# Substitutions in a minibinder against a Xanthomonadaceae FkbM methyltransferase domain protein

The target is a methyltransferase FkbM domain-containing protein from Xanthomonadaceae.

Target sequence: MLKNFSNTRPTTIPRGTSNWPLERVATDAGELWFPVADQVMREYARNSGRWDPHVGQVLLECCASHKDGLFIDIGANVGYFSCLLSKHFPSLKTYAFEPQPLIHDVLALNAWTYGARIQLHSCALGSSRGTVALETAVNNLGDTRGVEGNFASTVAPLISLDELYPDLNASIVKIDVQGAELDVIRGMVGVIRRSPSIRIVVEFGPDLAVAEHFAPDMVLDVYRSLGFRILLIRNGQLNEASNAEILRYCSSAGPMAQADLLLLRA

Starting binder sequence: SMSLSEIIAKFHAFKEEHGDDPTSEEHEALAAEIREGLSDFMREMLKGKKKKTLTLREVSDIMRMRAFAGI

Co-folded model of the target and the binder:
Amino acid sequence: MLKNFSNTRPTTIPRGTSNWPLERVATDAGELWFPVADQVMREYARNSGRWDPHVGQVLLECCASHKDGLFIDIGANVGYFSCLLSKHFPSLKTYAFEPQPLIHDVLALNAWTYGARIQLHSCALGSSRGTVALETAVNNLGDTRGVEGNFASTVAPLISLDELYPDLNASIVKIDVQGAELDVIRGMVGVIRRSPSIRIVVEFGPDLAVAEHFAPDMVLDVYRSLGFRILLIRNGQLNEASNAEILRYCSSAGPMAQADLLLLRA
Amino acid sequence: SMSLSEIIAKFHAFKEEHGDDPTSEEHEALAAEIREGLSDFMREMLKGKKKKTLTLREVSDIMRMRAFAGI
């Protein structure tokens, strides 16, 4: 299933971020709060009780072999996958990363019942330490000062996972950071080396890679060079796939298409 | 026990009165009320008795109150 998750958060929101309404939606991950103006994730969850069920099923299956391991949710958003896995696996520990401060507060609310089982991080992950500007669409909502020149994107701390946790072992990782996935992977080579059973679910968008100045097959080659087989997640199935097969799959779905990939050790 | 809106109002009044310089006793007195009121809020949410709406400001206030109270 190909998805476009580029910044689809609401564009018509009440004045000021403090007035942004939230709705509680019943899902298979529990009763979760979503921004009302979220026309993608919230609406899908309202209609089906789930979000991205093919990815969710893969994550549940991966965690069944690692019931007391570590799940890392990179780009956790409102916490759907963190809550899904914590609900199904009481012994699982989760590290969740969401750098957008407004969305992070919603994540914290949704994760609250799980306590220390979900450890929250407000930084962005990448290949090195620094700062990153977050997308302006979310920041437009609080823009009562926009014309005064403070309409800049929100800035978040940036760090690599290897620097933040130099001795960490991980069981399952989900990466959905809307184009920065290769940088996240490059920043966690140490975690990957220390984690022989690691499984990674990562979004791949060839057009997003080109927009980030990467050749799309180079992205996939980096994953293979780290010792991963690449399985395409589609239609409820996992199929090992070549670079050409993945690229053909994406091109057949049209521009800005994204594929969900499972990275496994050979 | 206080409603969520009452606790939020009390938290803001406390910050207005004391700023960043409350005594340990003043801090702990409010923190205890916050812990009780937020515990009640969470209990109500988990029971599913009422569908509640929240604004992002209310959520942000909840998270600031949690940090204040050490929860």
């Amino acid at each position: 299933m190909l998805k476009n998750f580029s910044n689809t958060r609401p564009t018509t929101i009440p004045r000021g971020t403090s007035n942004w309404p939230l709705e509680r939606v019943a899902t298979d991950a529990g009763e979760l709060w979503f921004p009302v103006a979220d026309q993608v994730m919230r609406e899908y969850a309202r209609n089906s009780g789930r979000w991205d069920p093919h990815v969710g099923q893969v994550l549940l299956e991966c965690c069944a072999s690692h019931k007391d391991g570590l799940f890392i949710d990179i780009g956790a958003n409102v916490g759907y996958f963190s809550c899904l896995l914590s609900k199904h696996f009481p012994s699982l520990k989760t590290y969740a990363f969401e750098p957008q401060p407004l969305i992070h507060d919603v994540l914290a609310l949704n994760a609250w019942t799980y306590g220390a089982r979900i450890q929250l991080h407000s930084c962005a992950l990448g290949s090195s330490r620094g700062t990153v500007a977050l997308e302006t669409a979310v920041n437009n909502l609080g823009d009562t000062r926009g014309v005064e020149g403070n309409f800049a994107s929100t800035v978040a701390p940036l760090i690599s996972l290897d620097e933040l946790y130099p001795d960490l072992n991980a069981s399952i990782v989900k990466i959905d950071v809307q184009g920065a996935e290769l940088d996240v992977i490059r920043g966690m080579v140490g975690v990957i080396r220390r984690s022989p059973s690691i499984r990674i679910v990562v979004e791949f968008g060839p057009d997003l890679a080109v927009a980030e100045h990467f050749a799309p097959d180079m992205v996939l080659d980096v994953y293979r060079s780290l010792g991963f087989r690449i399985l395409l997640i589609r239609n409820g199935q996992l199929n090992e796939a070549s670079n050409a097969e993945i690229l053909r799959y994406c091109s057949s779905a049209g521009p800005m298409a994204q594929a969900d990939l499972l990275l496994l050790r050979a | 026990s206080m409603s969520l809106s009452e606790i939020i109002a009390k938290f803001h009044a406390f910050k207005e009165e004391h700023g960043d310089d409350p005594t340990s006793e003043e801090h702990e007195a409010l923190a205890a009320e916050i812990r009780e009121g937020l515990s009640d809020f969470m209990r109500e949410m988990l029971k599913g008795k009422k569908k509640k709406t929240l604004t992002l400001r209310e959520v942000s206030d909840i998270m600031r109150m949690r940090a204040f109270a050490g929860i």

All structures and outcomes here are computational predictions, assessed at the binding interface rather than measured.

## p.Thr55Ala + p.Arg57Met

The starting binder is the first template, the best design so far against which a variant is compared. Its strand residue Thr55 grazes target Ser18, Trp20, Pro21 and Leu22, while Arg57, in helix 3, forms a backbone hydrogen bond with target Ser18.

Predicted affinity is much lower. Met57 still touches Ser18, but the hydrogen bond disappears. Removing both polar side chains may unsettle the backbone pairing, though neither substitution can be singled out.

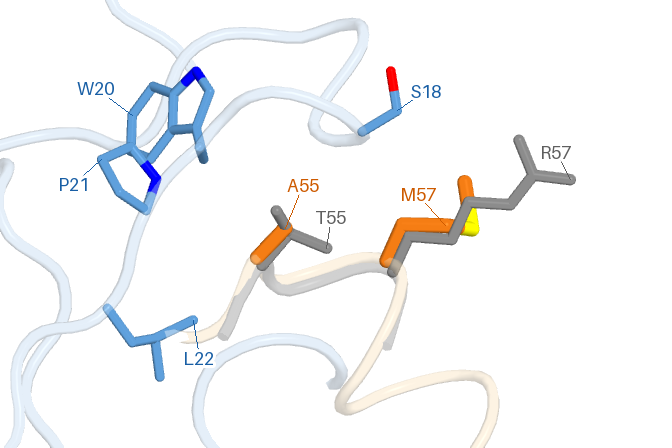
Close-up of p.Thr55Ala + p.Arg57Met with target Ser18, Trp20, Pro21 and Leu22 (old side chains gray, new ones orange, target residues blue). Throughout, dashed lines are the polar contacts of just the one model drawn; the text goes by what most predictions agree on, which may be fewer bonds.

## p.Met63Tyr

Binder Met63, in helix 3, lies against Asp105, Ala108 and Leu109 of a target helix.

This variant is expected to be a far weaker binder. Tyr63 trades Leu109 for target His104, and binder Ile62 loses target Trp112. Despite gains elsewhere, a rigid ring probably fits this surface less well than flexible methionine.

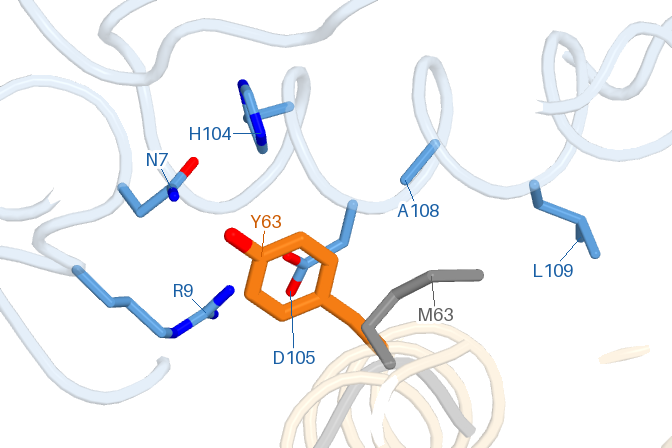
Position 63 in p.Met63Tyr, with target His104, Asp105, Ala108 and Leu109.

## p.Met42Phe

Met42, in binder helix 2, rests on target Trp112.

Predicted binding is weaker. Phe42 adds target Leu109, but neighbouring Phe41 loses Trp112, suggesting that the ring crowds the other binder side chains around the tryptophan.

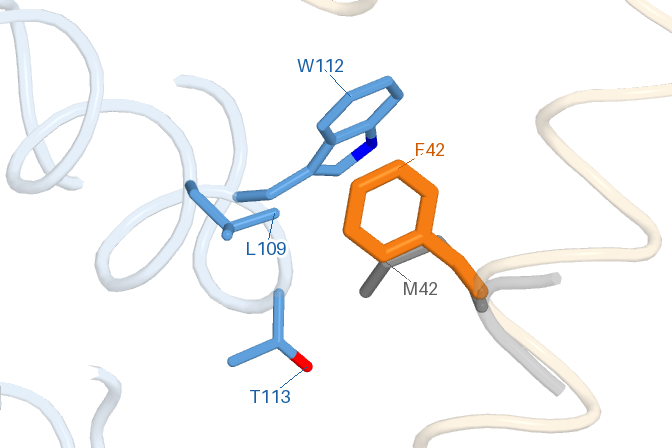
The p.Met42Phe substitution beside target Leu109, Trp112 and Thr113.

## p.Leu38Phe + p.Leu46Asp

Both positions are in binder helix 2. Leu38 contacts target Trp112, and Leu46 brushes target Arg24 and Thr113.

The pair is predicted to be strongly deleterious. Phe38 keeps Trp112, while Asp46 finds no consistent partner, not even the oppositely charged Arg24. Extra bulk, a charge replacing a hydrophobic group, or both could be responsible.

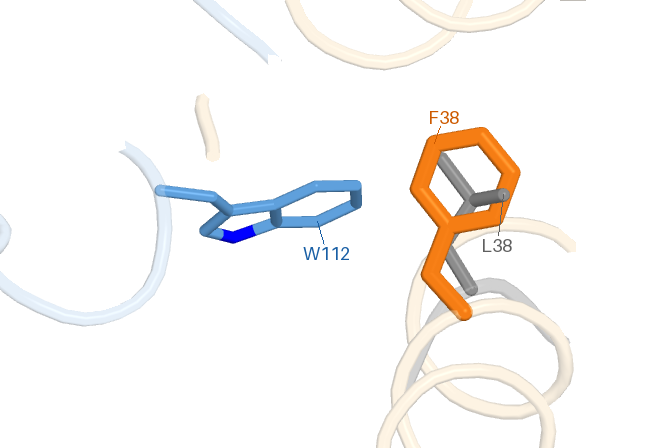
The p.Leu38Phe substitution with target Trp112.

## p.Thr55Ser + p.Leu56Arg

Binder Thr55 touches the target only lightly. Leu56, in helix 3, leans on target Trp20 and pairs with its backbone.

Predicted affinity is far lower, and the binder cannot be placed reliably, so its new contacts are unknown. Arginine may be poorly suited to a site that held a hydrophobic side chain, but serine could also contribute.

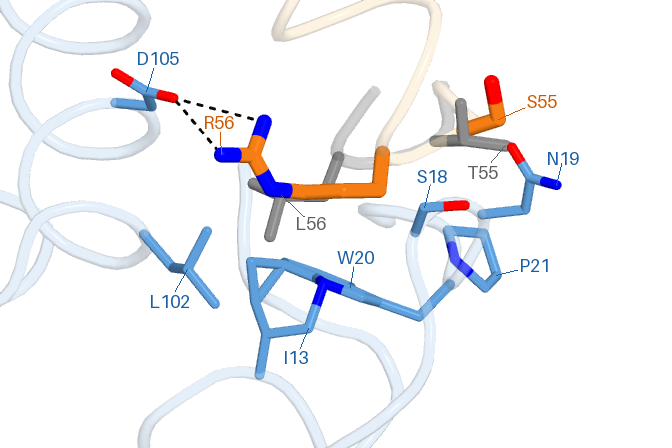
View of p.Thr55Ser + p.Leu56Arg with target Asn19, Trp20, Leu102 and Asp105.

## p.Val59Ala + p.Ser60Met

In binder helix 3, Val59 sits against target Leu22, Asp105 and Leu109, and Ser60 just reaches Asp105.

Predicted binding is much weaker. The binder shifts: Ala59 retains only Leu109, Met60 meets target Ile13 and Leu109, and binder Leu38, Phe41 and Met42 all leave target Trp112. Shrinking one side chain while enlarging the next plausibly reseats the helix.

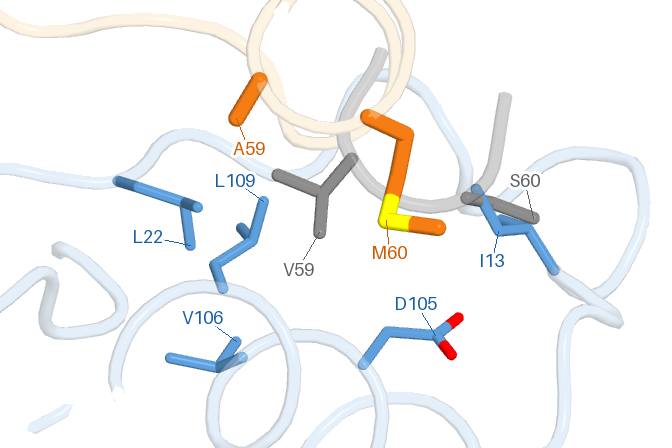
The p.Val59Ala + p.Ser60Met pair with target Ile13, Leu22, Asp105 and Leu109.

## p.Leu56Ile

Binder Leu56 contacts target Trp20 and shares a backbone hydrogen bond with it.

Predicted affinity is higher, and this variant becomes the template. Ile56 keeps those interactions and adds target Asn19 and Leu102. Binder Thr55 and the Arg57 backbone now hydrogen-bond to Asn19, while Arg57 releases target Ser18. Isoleucine branches closer to the backbone than leucine, which seems to fit better between the target's loop and helix.

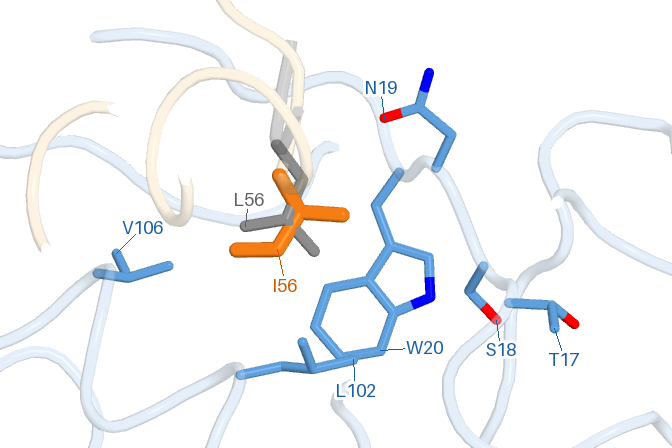
Position 56 in p.Leu56Ile, with target Asn19, Trp20 and Leu102.

## p.Leu38Phe + p.Arg57Tyr

Binder Leu38 touches target Trp112, and Arg57 lies against target Asn19, bonding to it through its backbone.

A much weaker binder is expected. Tyr57 only skims target Arg15, Ser18 and Trp20, and binder Thr55 and Ile56 also lose Asn19. Phe38 keeps Trp112, but binder Phe41 does not. Either ring may be too bulky for its site.

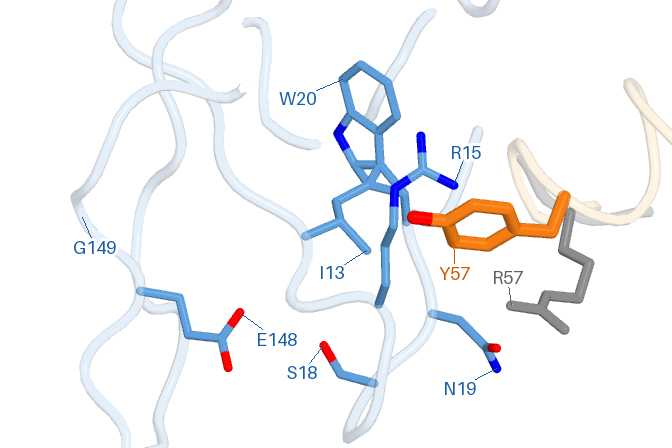
The p.Arg57Tyr substitution near target Arg15, Ser18, Asn19 and Trp20.

## p.Lys52Glu

Lys52, in a binder loop, makes glancing contact with target Trp33.

The substitution is predicted to be neutral, so the template keeps lysine. Glu52 lies more fully against Trp33, but the tolerated charge reversal suggests that charge matters little here.

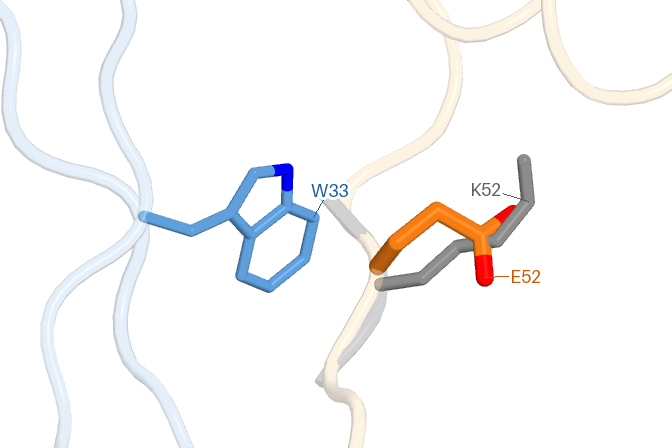
The p.Lys52Glu substitution beside target Trp33.

## p.Ile56Tyr + p.Arg66Ile

Binder Ile56 contacts target Asn19, Trp20 and Leu102. Arg66, farther along helix 3, rests on target Trp112.

Predicted affinity falls steeply. Tyr56 spreads onto target Ser18, Leu22, Pro35 and Val106, and Ile66 keeps Trp112. However, binder Leu38 and Phe41 leave Trp112, and Thr55 loses its bond to Asn19. Broader contact at one position apparently does not offset these losses, which could stem from either substitution.

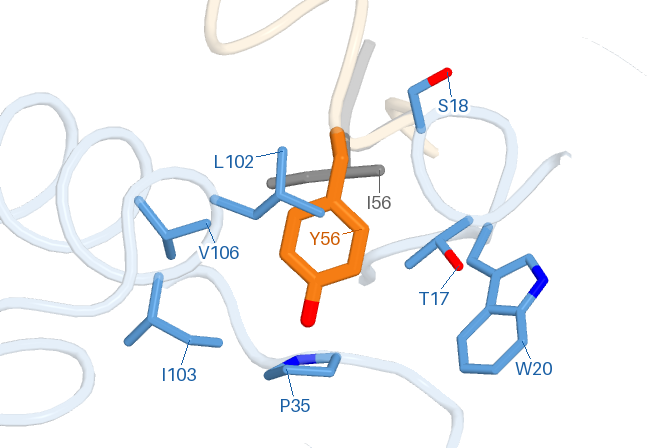
The p.Ile56Tyr substitution with target Ser18, Trp20, Pro35, Leu102 and Val106.

## p.Ser60Glu + p.Arg66Ile

In the current template, binder Ser60 hydrogen-bonds to target Asp105, and Arg66 touches target Trp112.

The combination is predicted to be severely deleterious, and no trustworthy arrangement of the complex emerges. Glutamate would bring a larger, negative side chain up to Asp105, a likely source of repulsion, although Ile66 may share the blame.

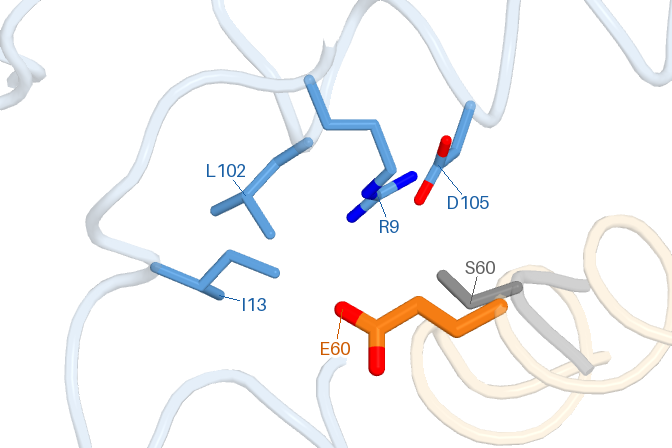
The p.Ser60Glu substitution with target Arg9, Ile13, Leu102 and Asp105.

## p.Ser60Ile

Here binder Ser60, the hydrogen-bond partner of target Asp105, changes alone.

Predicted binding is far weaker. Ile60 only brushes Asp105 and target Leu102, and binder Thr55 and Arg57 lose their bonds to target Asn19. The site appears to need a small polar residue, consistent with the methionine and glutamate variants.

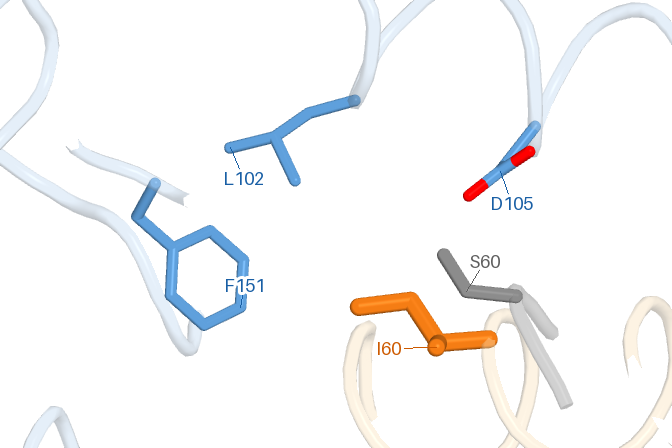
Position 60 in p.Ser60Ile, with target Leu102, Asp105 and Phe151.

## p.Lys50Ala + p.Arg57Asn

Binder loop residue Lys50 has no lasting target contact. Arg57 touches target Asn19 and bonds to it through its backbone.

This variant is expected to be a stronger binder, and both substitutions enter the template. Asn57 keeps the backbone bond and adds a side-chain hydrogen bond to Asn19, as a short amide readily can. That is the likelier explanation, but Ala50, though still without a steady contact, could act indirectly.

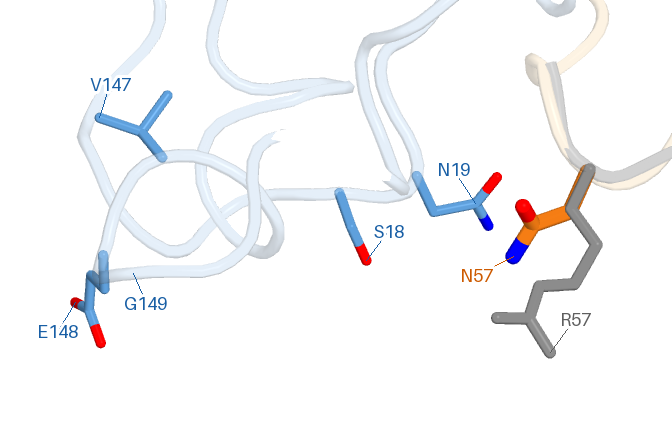
The p.Arg57Asn substitution with target Ser18, Asn19 and Glu148.

## p.Met42Lys + p.Lys51Pro

Binder Met42 lies on target Trp112, and Lys51, in the loop, grazes target Trp33.

The pair is predicted to be beneficial and is carried forward. Lys42 contacts Trp112 and target Thr113, its flexible chain perhaps fitting where phenylalanine crowded. The Pro51 backbone hydrogen-bonds to target Arg24 and Trp33, and the Ala50 backbone to Arg24. Binder Met45 moves from Arg24 to Trp112, and Leu46 settles on Thr113. Proline may stiffen the loop in a useful shape, but the two contributions cannot be separated.

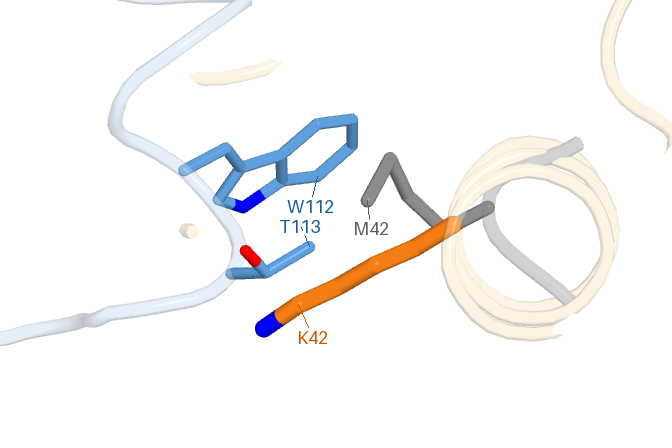
The p.Met42Lys substitution beside target Trp112 and Thr113.

## p.Ile56Leu

Binder Ile56 now contacts target Asn19, Trp20, Leu22 and Leu102, and this substitution restores the starting residue.

Predicted affinity is much lower. Leu56 keeps Trp20 and Leu22 but loses Asn19 and Leu102. Binder Thr55 no longer bonds to Asn19, nor do Ala50 and Pro51 to target Arg24. Isoleucine is thus favored in both backgrounds, probably because its shape helps position the neighbouring backbone.

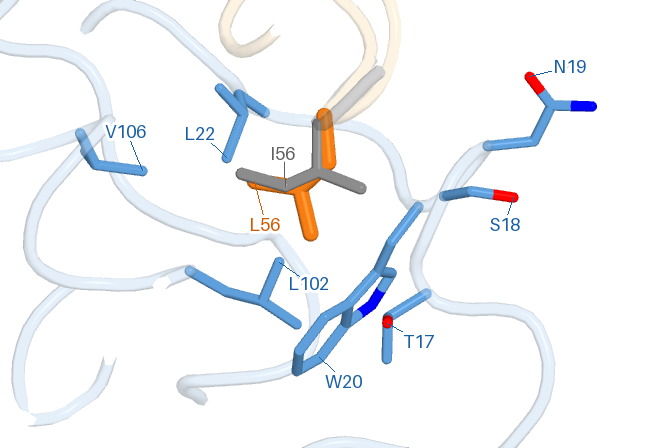
Position 56 in p.Ile56Leu, with target Asn19, Trp20, Leu22 and Leu102.

## p.Met45Gly

Met45, in binder helix 2, spans target Trp33, Leu109 and Trp112.

Predicted binding weakens sharply. Gly45 makes no consistent contact, and binder Leu46 swaps target Thr113 for Arg24 as its neighbours rearrange. Glycine removes a hydrophobic bridge between the target's strand and helix, and may also destabilize helix 2.

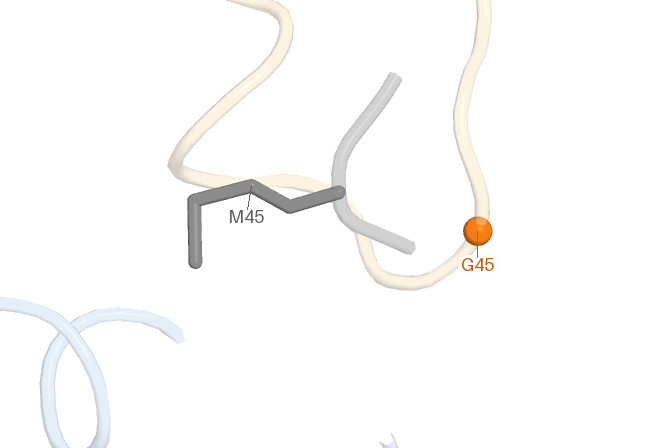
View of p.Met45Gly with the old binder overlaid on the new pose and no target residue near enough to draw.

## The resulting design

The best design carries p.Met42Lys + p.Lys50Ala + p.Lys51Pro + p.Leu56Ile + p.Arg57Asn. Its interface is modelled with confidence, and its predicted binding is much stronger than that of the starting binder.

Final binder sequence: SMSLSEIIAKFHAFKEEHGDDPTSEEHEALAAEIREGLSDFKREMLKGKAPKTLTINEVSDIMRMRAFAGI

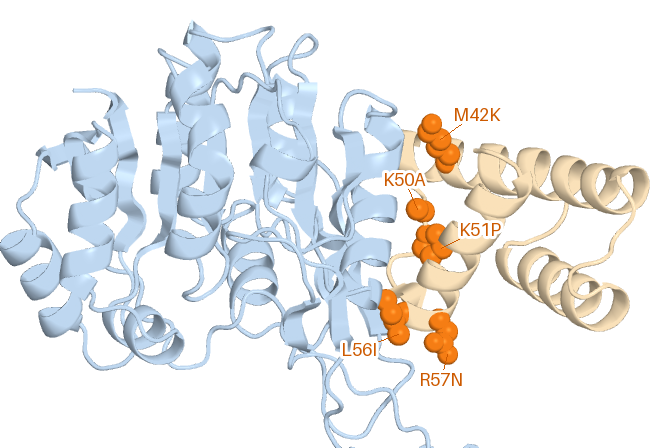
The whole final complex, with the target pale blue, the binder pale orange and side chains differing from the start as orange spheres.

## What this target wants from a binder

The predictions favor backbone hydrogen bonds from binder residues 50 to 57 to target Asn19, Trp20, Leu22, Arg24 and Trp33. Isoleucine at binder position 56 has the clearest support, with Thr55 and Asn57 supplying polar partners for Asn19. Asn57, Ala50, Pro51 and Lys42 are supported only by paired substitutions, while position 52 accepts either charge.

Along the target's helix, the predictions favor small, polar Ser60 opposite Asp105 and hydrophobic Val59 and Met63 against Leu109. Binder Met45 bridges the target's tryptophans 33 and 112, with Leu38, Lys42 and Arg66 also covering Trp112.

They disfavor aromatic rings at binder positions 42 and 63, leucine at 56, a bulky replacement for Ser60 and glycine at 45. Rings at 38, 56 and 57, and Ile66, appear only in unfavorable pairs, so they warrant caution on weaker evidence. Overall, side chains that fit while preserving their neighbours' interactions fare better than ones that merely reach farther.